Student: What is the target, and where does the binder sit?

Tutor: It is a NifU-like protein from Crateriforma. The starting nanobody sits on helices and adjoining loops, where hydrophobic side chains are flanked by charges. All structures and outcomes here are computed, not measured.

Student: The target sequence is: MYPPAADSSDSLDPQDDPVALVGGDDRVRDHYEDPFGLGGVDQPTHAAEISNPFTGDRVRIELRLEDGEIDEVGFHADGSVVCQAAASMLCQHVDGLAIDAVRQMTASDMVDLYGESLKPGQQKCALLPWRCLDRAIDRPLDDESDDSVVQFGGPSLGEES

The starting nanobody, numbered sequentially, is: QVQLQESGGGLVQAGGSLRLSCAGSGRTFGSYDVAWFRQAPGKEREFVSSIDYLGSSTVYRDSVKGRFTIARDNAANAVYLQMNSLKPEDTAVYYCAAYHILIKQLYWGQGTQVTVSS

A model of the two together, with the target as the first chain:
Amino acid sequence: MYPPAADSSDSLDPQDDPVALVGGDDRVRDHYEDPFGLGGVDQPTHAAEISNPFTGDRVRIELRLEDGEIDEVGFHADGSVVCQAAASMLCQHVDGLAIDAVRQMTASDMVDLYGESLKPGQQKCALLPWRCLDRAIDRPLDDESDDSVVQFGGPSLGEES
Amino acid sequence: QVQLQESGGGLVQAGGSLRLSCAGSGRTFGSYDVAWFRQAPGKEREFVSSIDYLGSSTVYRDSVKGRFTIARDNAANAVYLQMNSLKPEDTAVYYCAAYHILIKQLYWGQGTQVTVSS
Repeated sequence: MYPPAADSSDSLDPQDDPVALVGGDDRVRDHYEDPFGLGGVDQPTHAAEISNPFTGDRVRIELRLEDGEIDEVGFHADGSVVCQAAASMLCQHVDGLAIDAVRQMTASDMVDLYGESLKPGQQKCALLPWRCLDRAIDRPLDDESDDSVVQFGGPSLGEES
Repeated sequence: QVQLQESGGGLVQAGGSLRLSCAGSGRTFGSYDVAWFRQAPGKEREFVSSIDYLGSSTVYRDSVKGRFTIARDNAANAVYLQMNSLKPEDTAVYYCAAYHILIKQLYWGQGTQVTVSS
């Protein structure tokens, strides 16, 4: 028996499609491949970083608040497709919102935002960006030079200001 | 807040076509799901079609499937309803509505009249 000649198209190989591997739909694909807010925010006023050691996910959310509204929001993420797509979806939908509306957001809202493709075992990955945002809105940077203090990571970011 | 303005309505003969436009205001319009509703005189406002904020998921009322197509162009801040094979029962005021999943409110346009004559 001999193998047939290889097709030059690799688009159907599941190993080369990380969105398909997590069961993501077209919405997840769009956010993973063309993320909203990836790279953070120039001159952020608030920031937080959070990680989940069980999933290996790490998310940093940066925002510039102005007159009680989110003027710009962005993120850095390292980890699962679900976490990175969820961070992008979250940033797109909270961009331009009043901070009071963001404070009303629940875990159920984040699950609904991600959409129907979210599997039960993936919820912690999708919720991490929401938990990060919830922390960030209460962690002002003391002044614009505090970018170095925020870079020391962890739950103590706002406390060192 | 998003503000919406419909256009493209008018008088058309049965079997004809119209394209409705919903122009959204503001830099965050691309985060809103958008739907078309219609209301004929003396009747309840009814769902026609919807499109999610990415343009990747669409829903149609059964009576318009295959005749109407919803699309969006986020660069133009607009959503469109292409209406083909129009019938007299399609006569109504057509409204676009925008929904933000976190604010959980519908924002309505002013409506545009579509009249289909036999």

Binder D52 forms a salt bridge with target R27, and binder L102 rests against target H93, L97 and M105. Is D52N+L102Q tighter, looser or the same?

Tutor: Far looser, by prediction, with no reliable pose. Losing the charge or making a hydrophobic contact polar could each explain it. The start remains our reference, the design we build on until a candidate beats it.

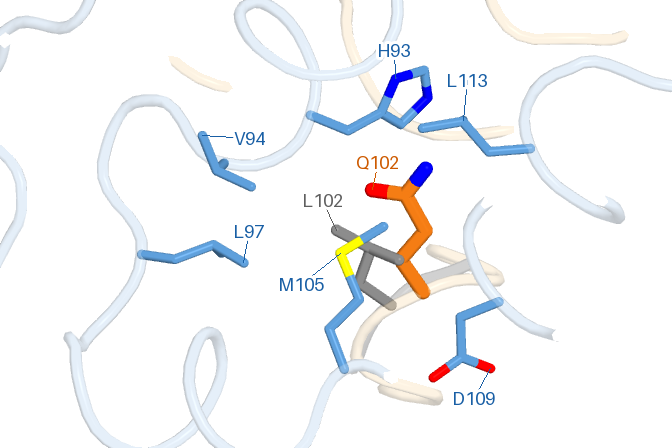
L102Q is overlaid on the reference pose, with the old side chain gray, the new orange, and target residues including H93, L97 and M105 blue. The close-ups each come from a single predicted structure, whose polar contacts are dashed; the description keeps to bonds found in a majority of the models.

Student: Binder R27 pairs with target D95 and hydrogen-bonds to the D71 backbone, while binder T28 grazes target D95 and G96. Is R27N+T28N a worry or not?

Tutor: It is: predicted binding worsens. N27 bonds to the target backbone at G96, and N28 at Q92 and D95, but these probably cannot replace the salt bridge.

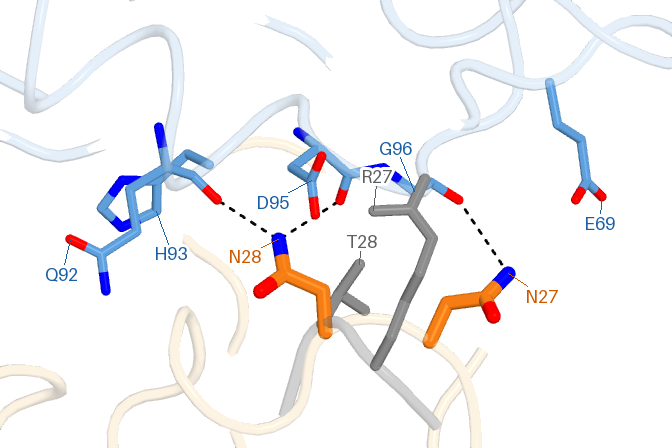
R27N+T28N is shown near target Q92, D95 and G96, with the old binder overlaid.

Student: Binder Y53 contacts target R27, Q92 and H93 and hydrogen-bonds to H31. Is D52T+Y53E beneficial?

Tutor: No, it is predicted to be very detrimental, leaving no dependable pose. Removing both a salt bridge and a broad aromatic contact may be why.

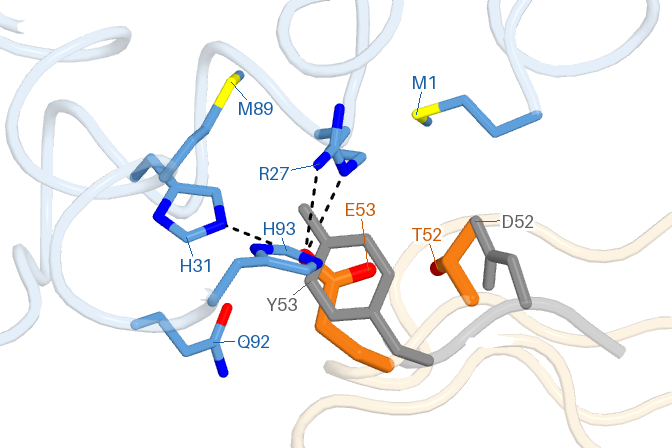
D52T+Y53E appears beside target R27, H31, Q92 and H93.

Student: Binder I101 touches target D112 and L113. Where does I101L land relative to the reference?

Tutor: About on par in the predictions, so it is not kept. Leucine touches target H93 and L113, suggesting that either hydrophobic shape fits.

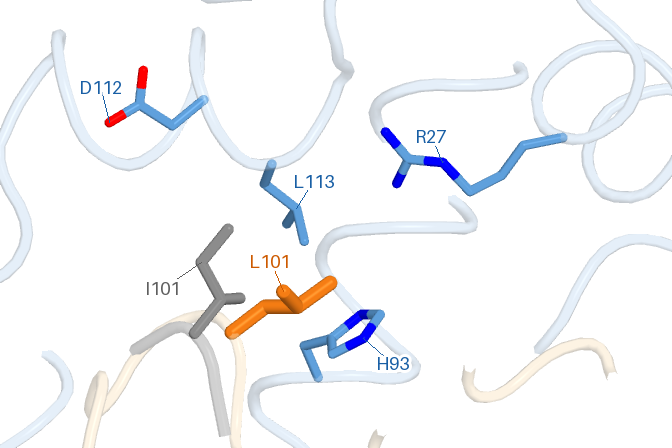
I101L is shown with target H93, D112 and L113.

Student: What is the verdict on I101N+L102F, at those neighboring hydrophobic contacts?

Tutor: Much looser predicted binding, without a trustworthy pose. Asparagine may be too polar, phenylalanine too bulky, or both.

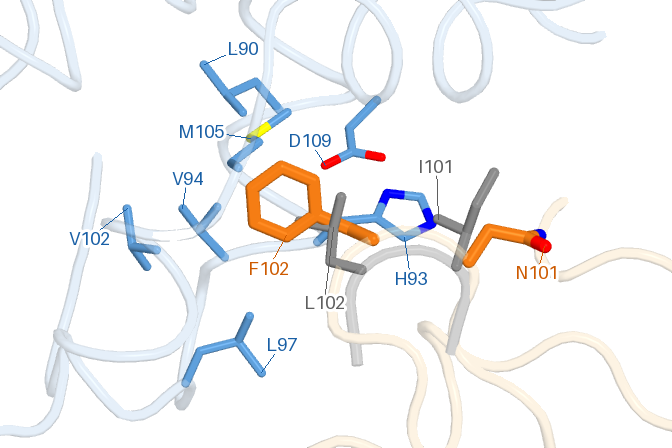
I101N+L102F is overlaid near target H93, V94, L97 and M105.

Student: Binder H100 lies against target H93 and L97, bonding to the H93 backbone. Should H100Y concern me?

Tutor: Yes, computed binding falls sharply, and placement becomes uncertain. The larger tyrosine probably cannot reproduce histidine's hydrogen bond in that space.

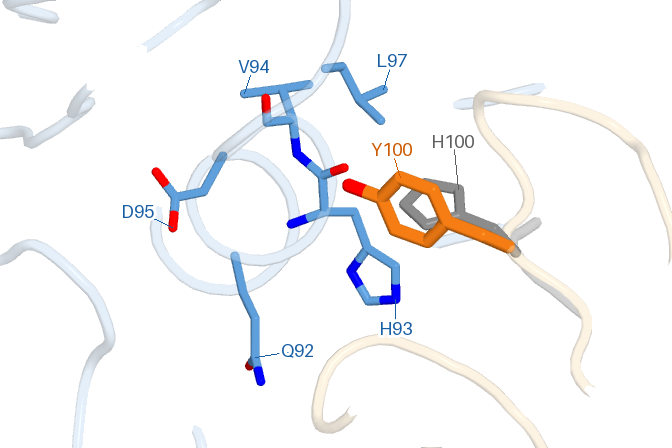
H100Y is overlaid beside target H93 and L97.

Student: Binder K104 pairs with target D109. Does Y53N+I101L+K104M help?

Tutor: No, it is predicted to hurt greatly, and no clear pose emerges. I101L was neutral alone, so suspicion falls on the lost ring or charge.

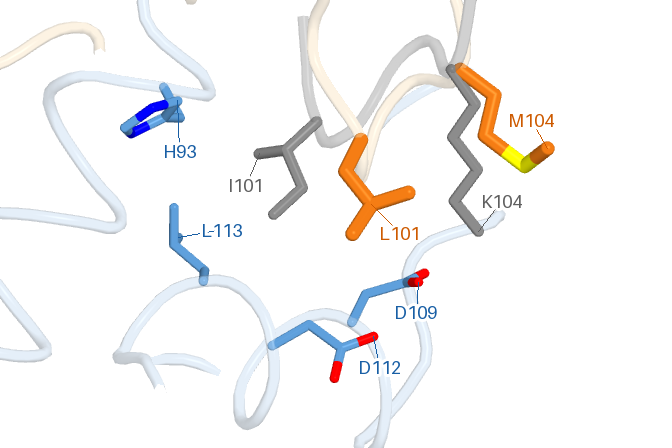
I101L and K104M are overlaid near target D109, D112 and L113.

Student: Where does L102G land, changing the leucine beside target H93, L97 and M105?

Tutor: Far below the reference, with no convincing predicted pose. This patch apparently needs a side chain to fill it, though glycine may also loosen the CDR3 loop.

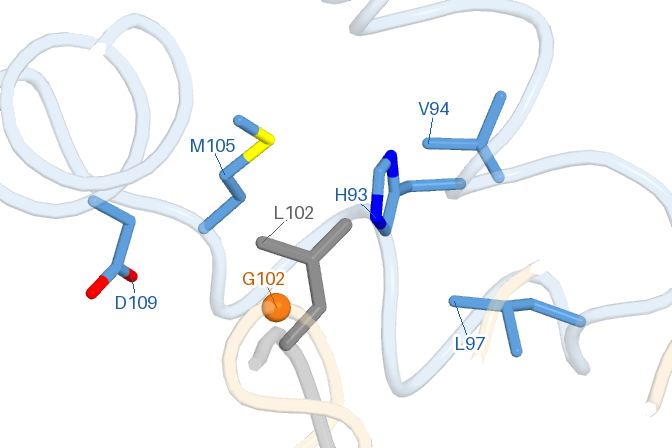
L102G is overlaid among target H93, L97 and M105.

Student: Binder S56 only brushes target D26, R27 and D30. Is R27S+S56T tighter or looser?

Tutor: Far looser, as modelled, with the pose unresolved. Both candidates that remove binder R27 suffer, which suggests its bridge to target D95 matters, although neither isolates it.

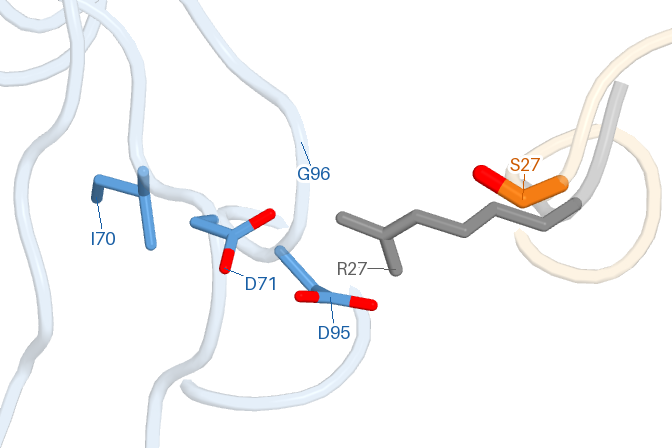
R27S is overlaid near target D71 and D95.

Student: Binder I103 leans on target L97. Need I worry about T28S+I103N?

Tutor: Yes, expected binding drops steeply, and no pose is credible. Since T28 makes little contact, losing isoleucine's hydrophobic surface seems the likelier cause.

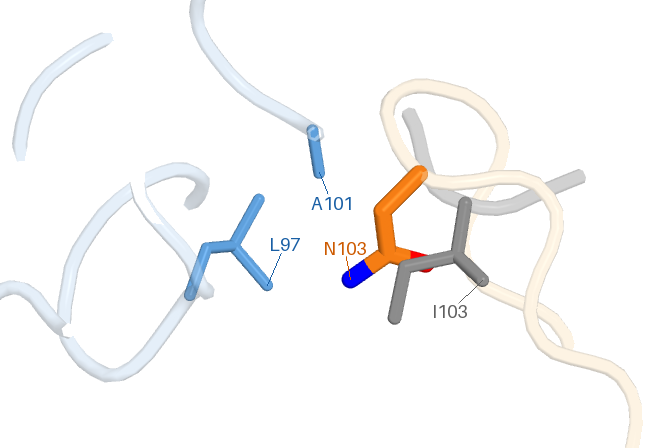
I103N is overlaid beside target L97 and A101.

Student: Binder S31 hydrogen-bonds to target Q92 and H93. Is S31N+I101L+L102I beneficial?

Tutor: Yes, predicted binding improves, and this becomes the reference. N31 bonds to both the backbone and side chain of target Q92. I102 keeps leucine's partners and adds target V94 and L113, while binder K104 gains a bridge to target D112. With I101L neutral alone, the extra bonding at 31 or fuller packing at 102 probably helps.

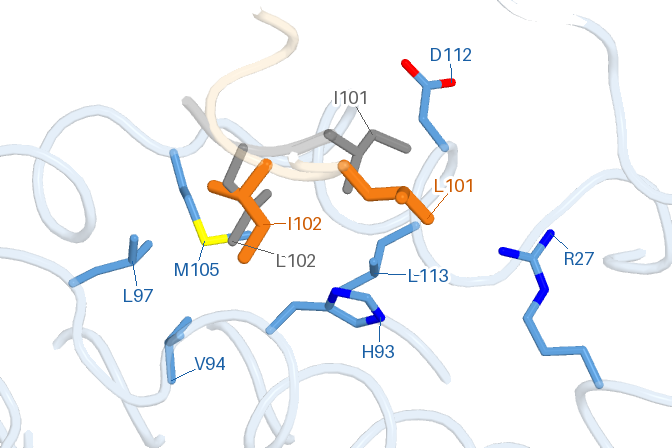
I101L and L102I appear among target H93, V94, M105 and L113.

Student: Binder D33 and S57 make no steady target contact. Where does D33P+S57A land?

Tutor: Above the reference in the predictions, so both changes carry forward. The pose shifts, with P33 meeting target V22, A57 meeting G23, and binder S50 meeting target L21. Less polar side chains may let this largely hydrophobic target loop settle closer.

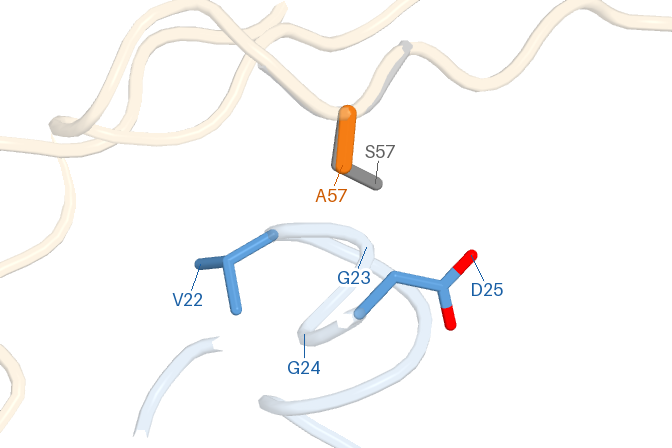
S57A is shown near target V22 and G23, with the old binder overlaid.

Student: Binder V59 grazes target A20, and binder L101 now touches target V22, H93 and L113. What is your verdict on V59F+L101N?

Tutor: Much looser by prediction, with no settled pose. L101N again accompanies a large loss, consistent with a hydrophobic preference, but phenylalanine could also crowd the loop.

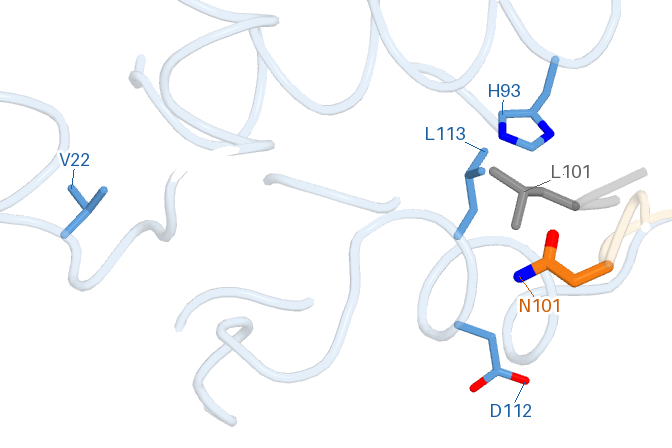
L101N appears with target V22, H93 and L113.

Student: Binder P33 touches target V22, Y53 bonds to target H31, and L106 skims target P4, L12 and L21. Is P33T+Y53W+L106Y cause for concern?

Tutor: Yes, modelled binding is far weaker. In a shifted pose, T33 and Y106 lack steady contacts, and W53 keeps target R27 and H93 but loses H31 and Q92. Tyrosine's hydrogen bond may matter more than ring size.

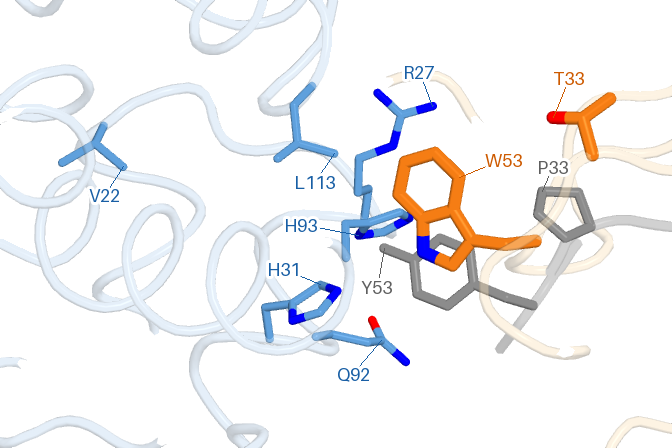
P33T and Y53W are shown with target V22, R27, H31 and H93.

Student: Does P33N alone, at that contact with target V22, benefit binding?

Tutor: Yes, it is predicted to, and it becomes the reference. N33 hydrogen-bonds to the target backbone at V19 and L21. The pose shifts, bringing binder framework residues F37 and F47 against target V19 and P18 respectively, while binder S50 bonds to the P18 backbone. Asparagine's amide probably secures the loop through bonds that proline cannot offer.

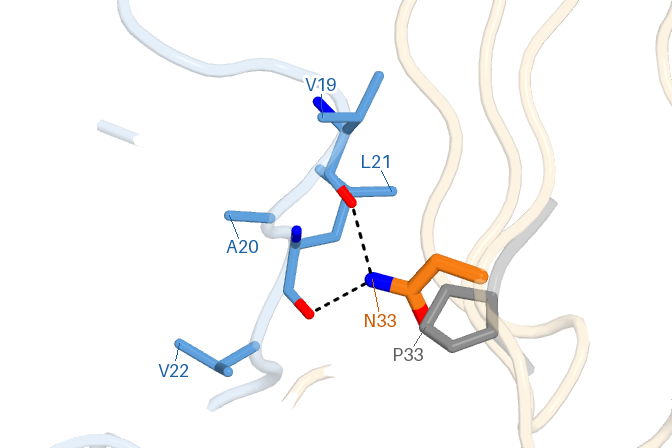
P33N appears beside target V19, A20, L21 and V22.

Student: Besides that S50 bond, binder Y99 contacts target V19 and A20, and binder L101 contacts target A20, V22, H93 and L113. Where does S50G+Y99R+L101Y land?

Tutor: Far below the reference, as computed. G50 makes little contact, R99 pairs with target D17, and Y101 bonds to target R27. The pose moves and binder N33 loses both backbone bonds, which may outweigh the gains.

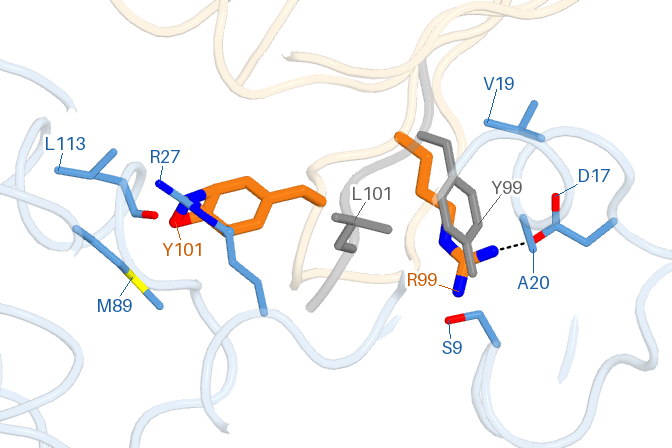
Y99R and L101Y are shown near target D17, V19, R27 and L113, with the old binder overlaid.

Student: Binder S50 holds target P18, and Y53 now bonds to target R27 and H31. Is S50R+Y53K tighter, looser or the same?

Tutor: Far looser in the prediction, which cannot place the binder reliably. Added positive charge near target R27 and the missing ring are plausible causes.

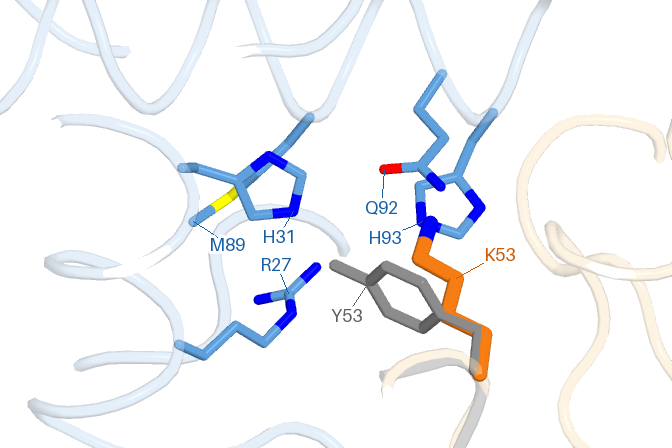
Y53K is overlaid near target R27, H31 and H93.

Student: Binder N31 bonds to target Q92, while L101 and I102 share target H93 and L113. Should I worry about N31S+L101R+I102L?

Tutor: Yes, binding is predicted to worsen. The pose shifts and R101 bonds to the target backbone at D112 and L113, but S31 loses the bond to target Q92's side chain, and L102 loses target V94. Binder K104 also loses its bridge to target D112. These losses plausibly outweigh the new bonds.

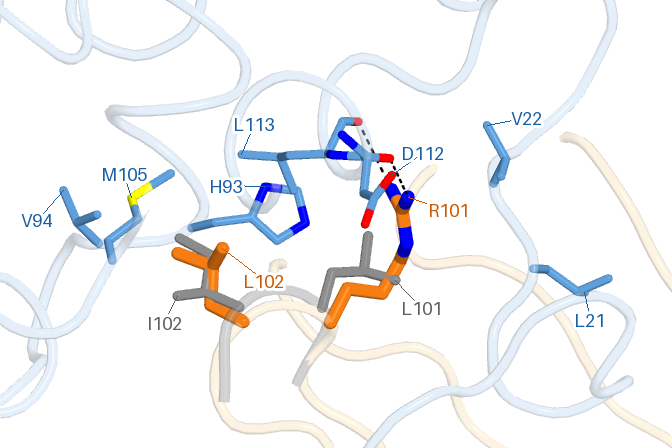
L101R and I102L appear among target V22, V94, D112 and L113.

Student: Which design comes out best overall?

Tutor: The one carrying S31N+D33N+S57A+I101L+L102I, predicted to bind far better than the start, with a confidently modelled interface: QVQLQESGGGLVQAGGSLRLSCAGSGRTFGNYNVAWFRQAPGKEREFVSSIDYLGSATVYRDSVKGRFTIARDNAANAVYLQMNSLKPEDTAVYYCAAYHLIIKQLYWGQGTQVTVSS

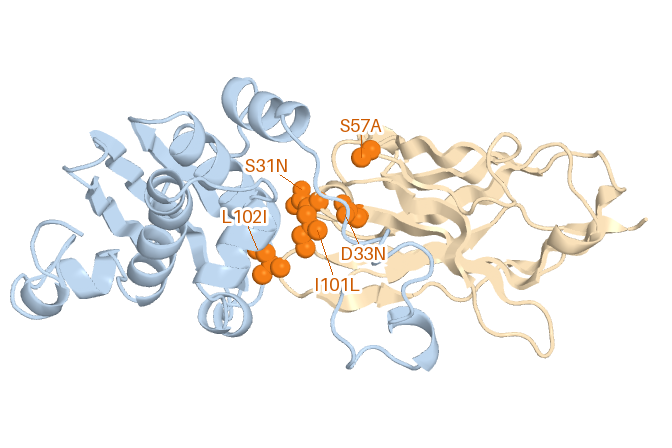
The final complex shows the target in pale blue and the binder in pale orange, with side chains that differ from the start as orange spheres.

Student: So what does this target want from a binder?

Tutor: The predictions favor aliphatic side chains at binder positions 101 to 103, covering target H93, V94, L97, M105 and L113, with histidine at binder 100. Around that patch they favor complementary charges: binder R27 facing target D95, and binder K104 facing target D109 and D112. Binder Y53 supplies a ring and hydrogen bonds at target R27 and H31, and keeping D52 beside it looks prudent. Asparagines suit binder 31 and 33, bonding respectively to target Q92 and the backbone of V19 and L21.

They argue against glycine at 102 and tyrosine at 100. Less certainly, because those changes come in combinations, they also discourage polar residues at 101 to 103, replacing Y53, and removing the flanking charges.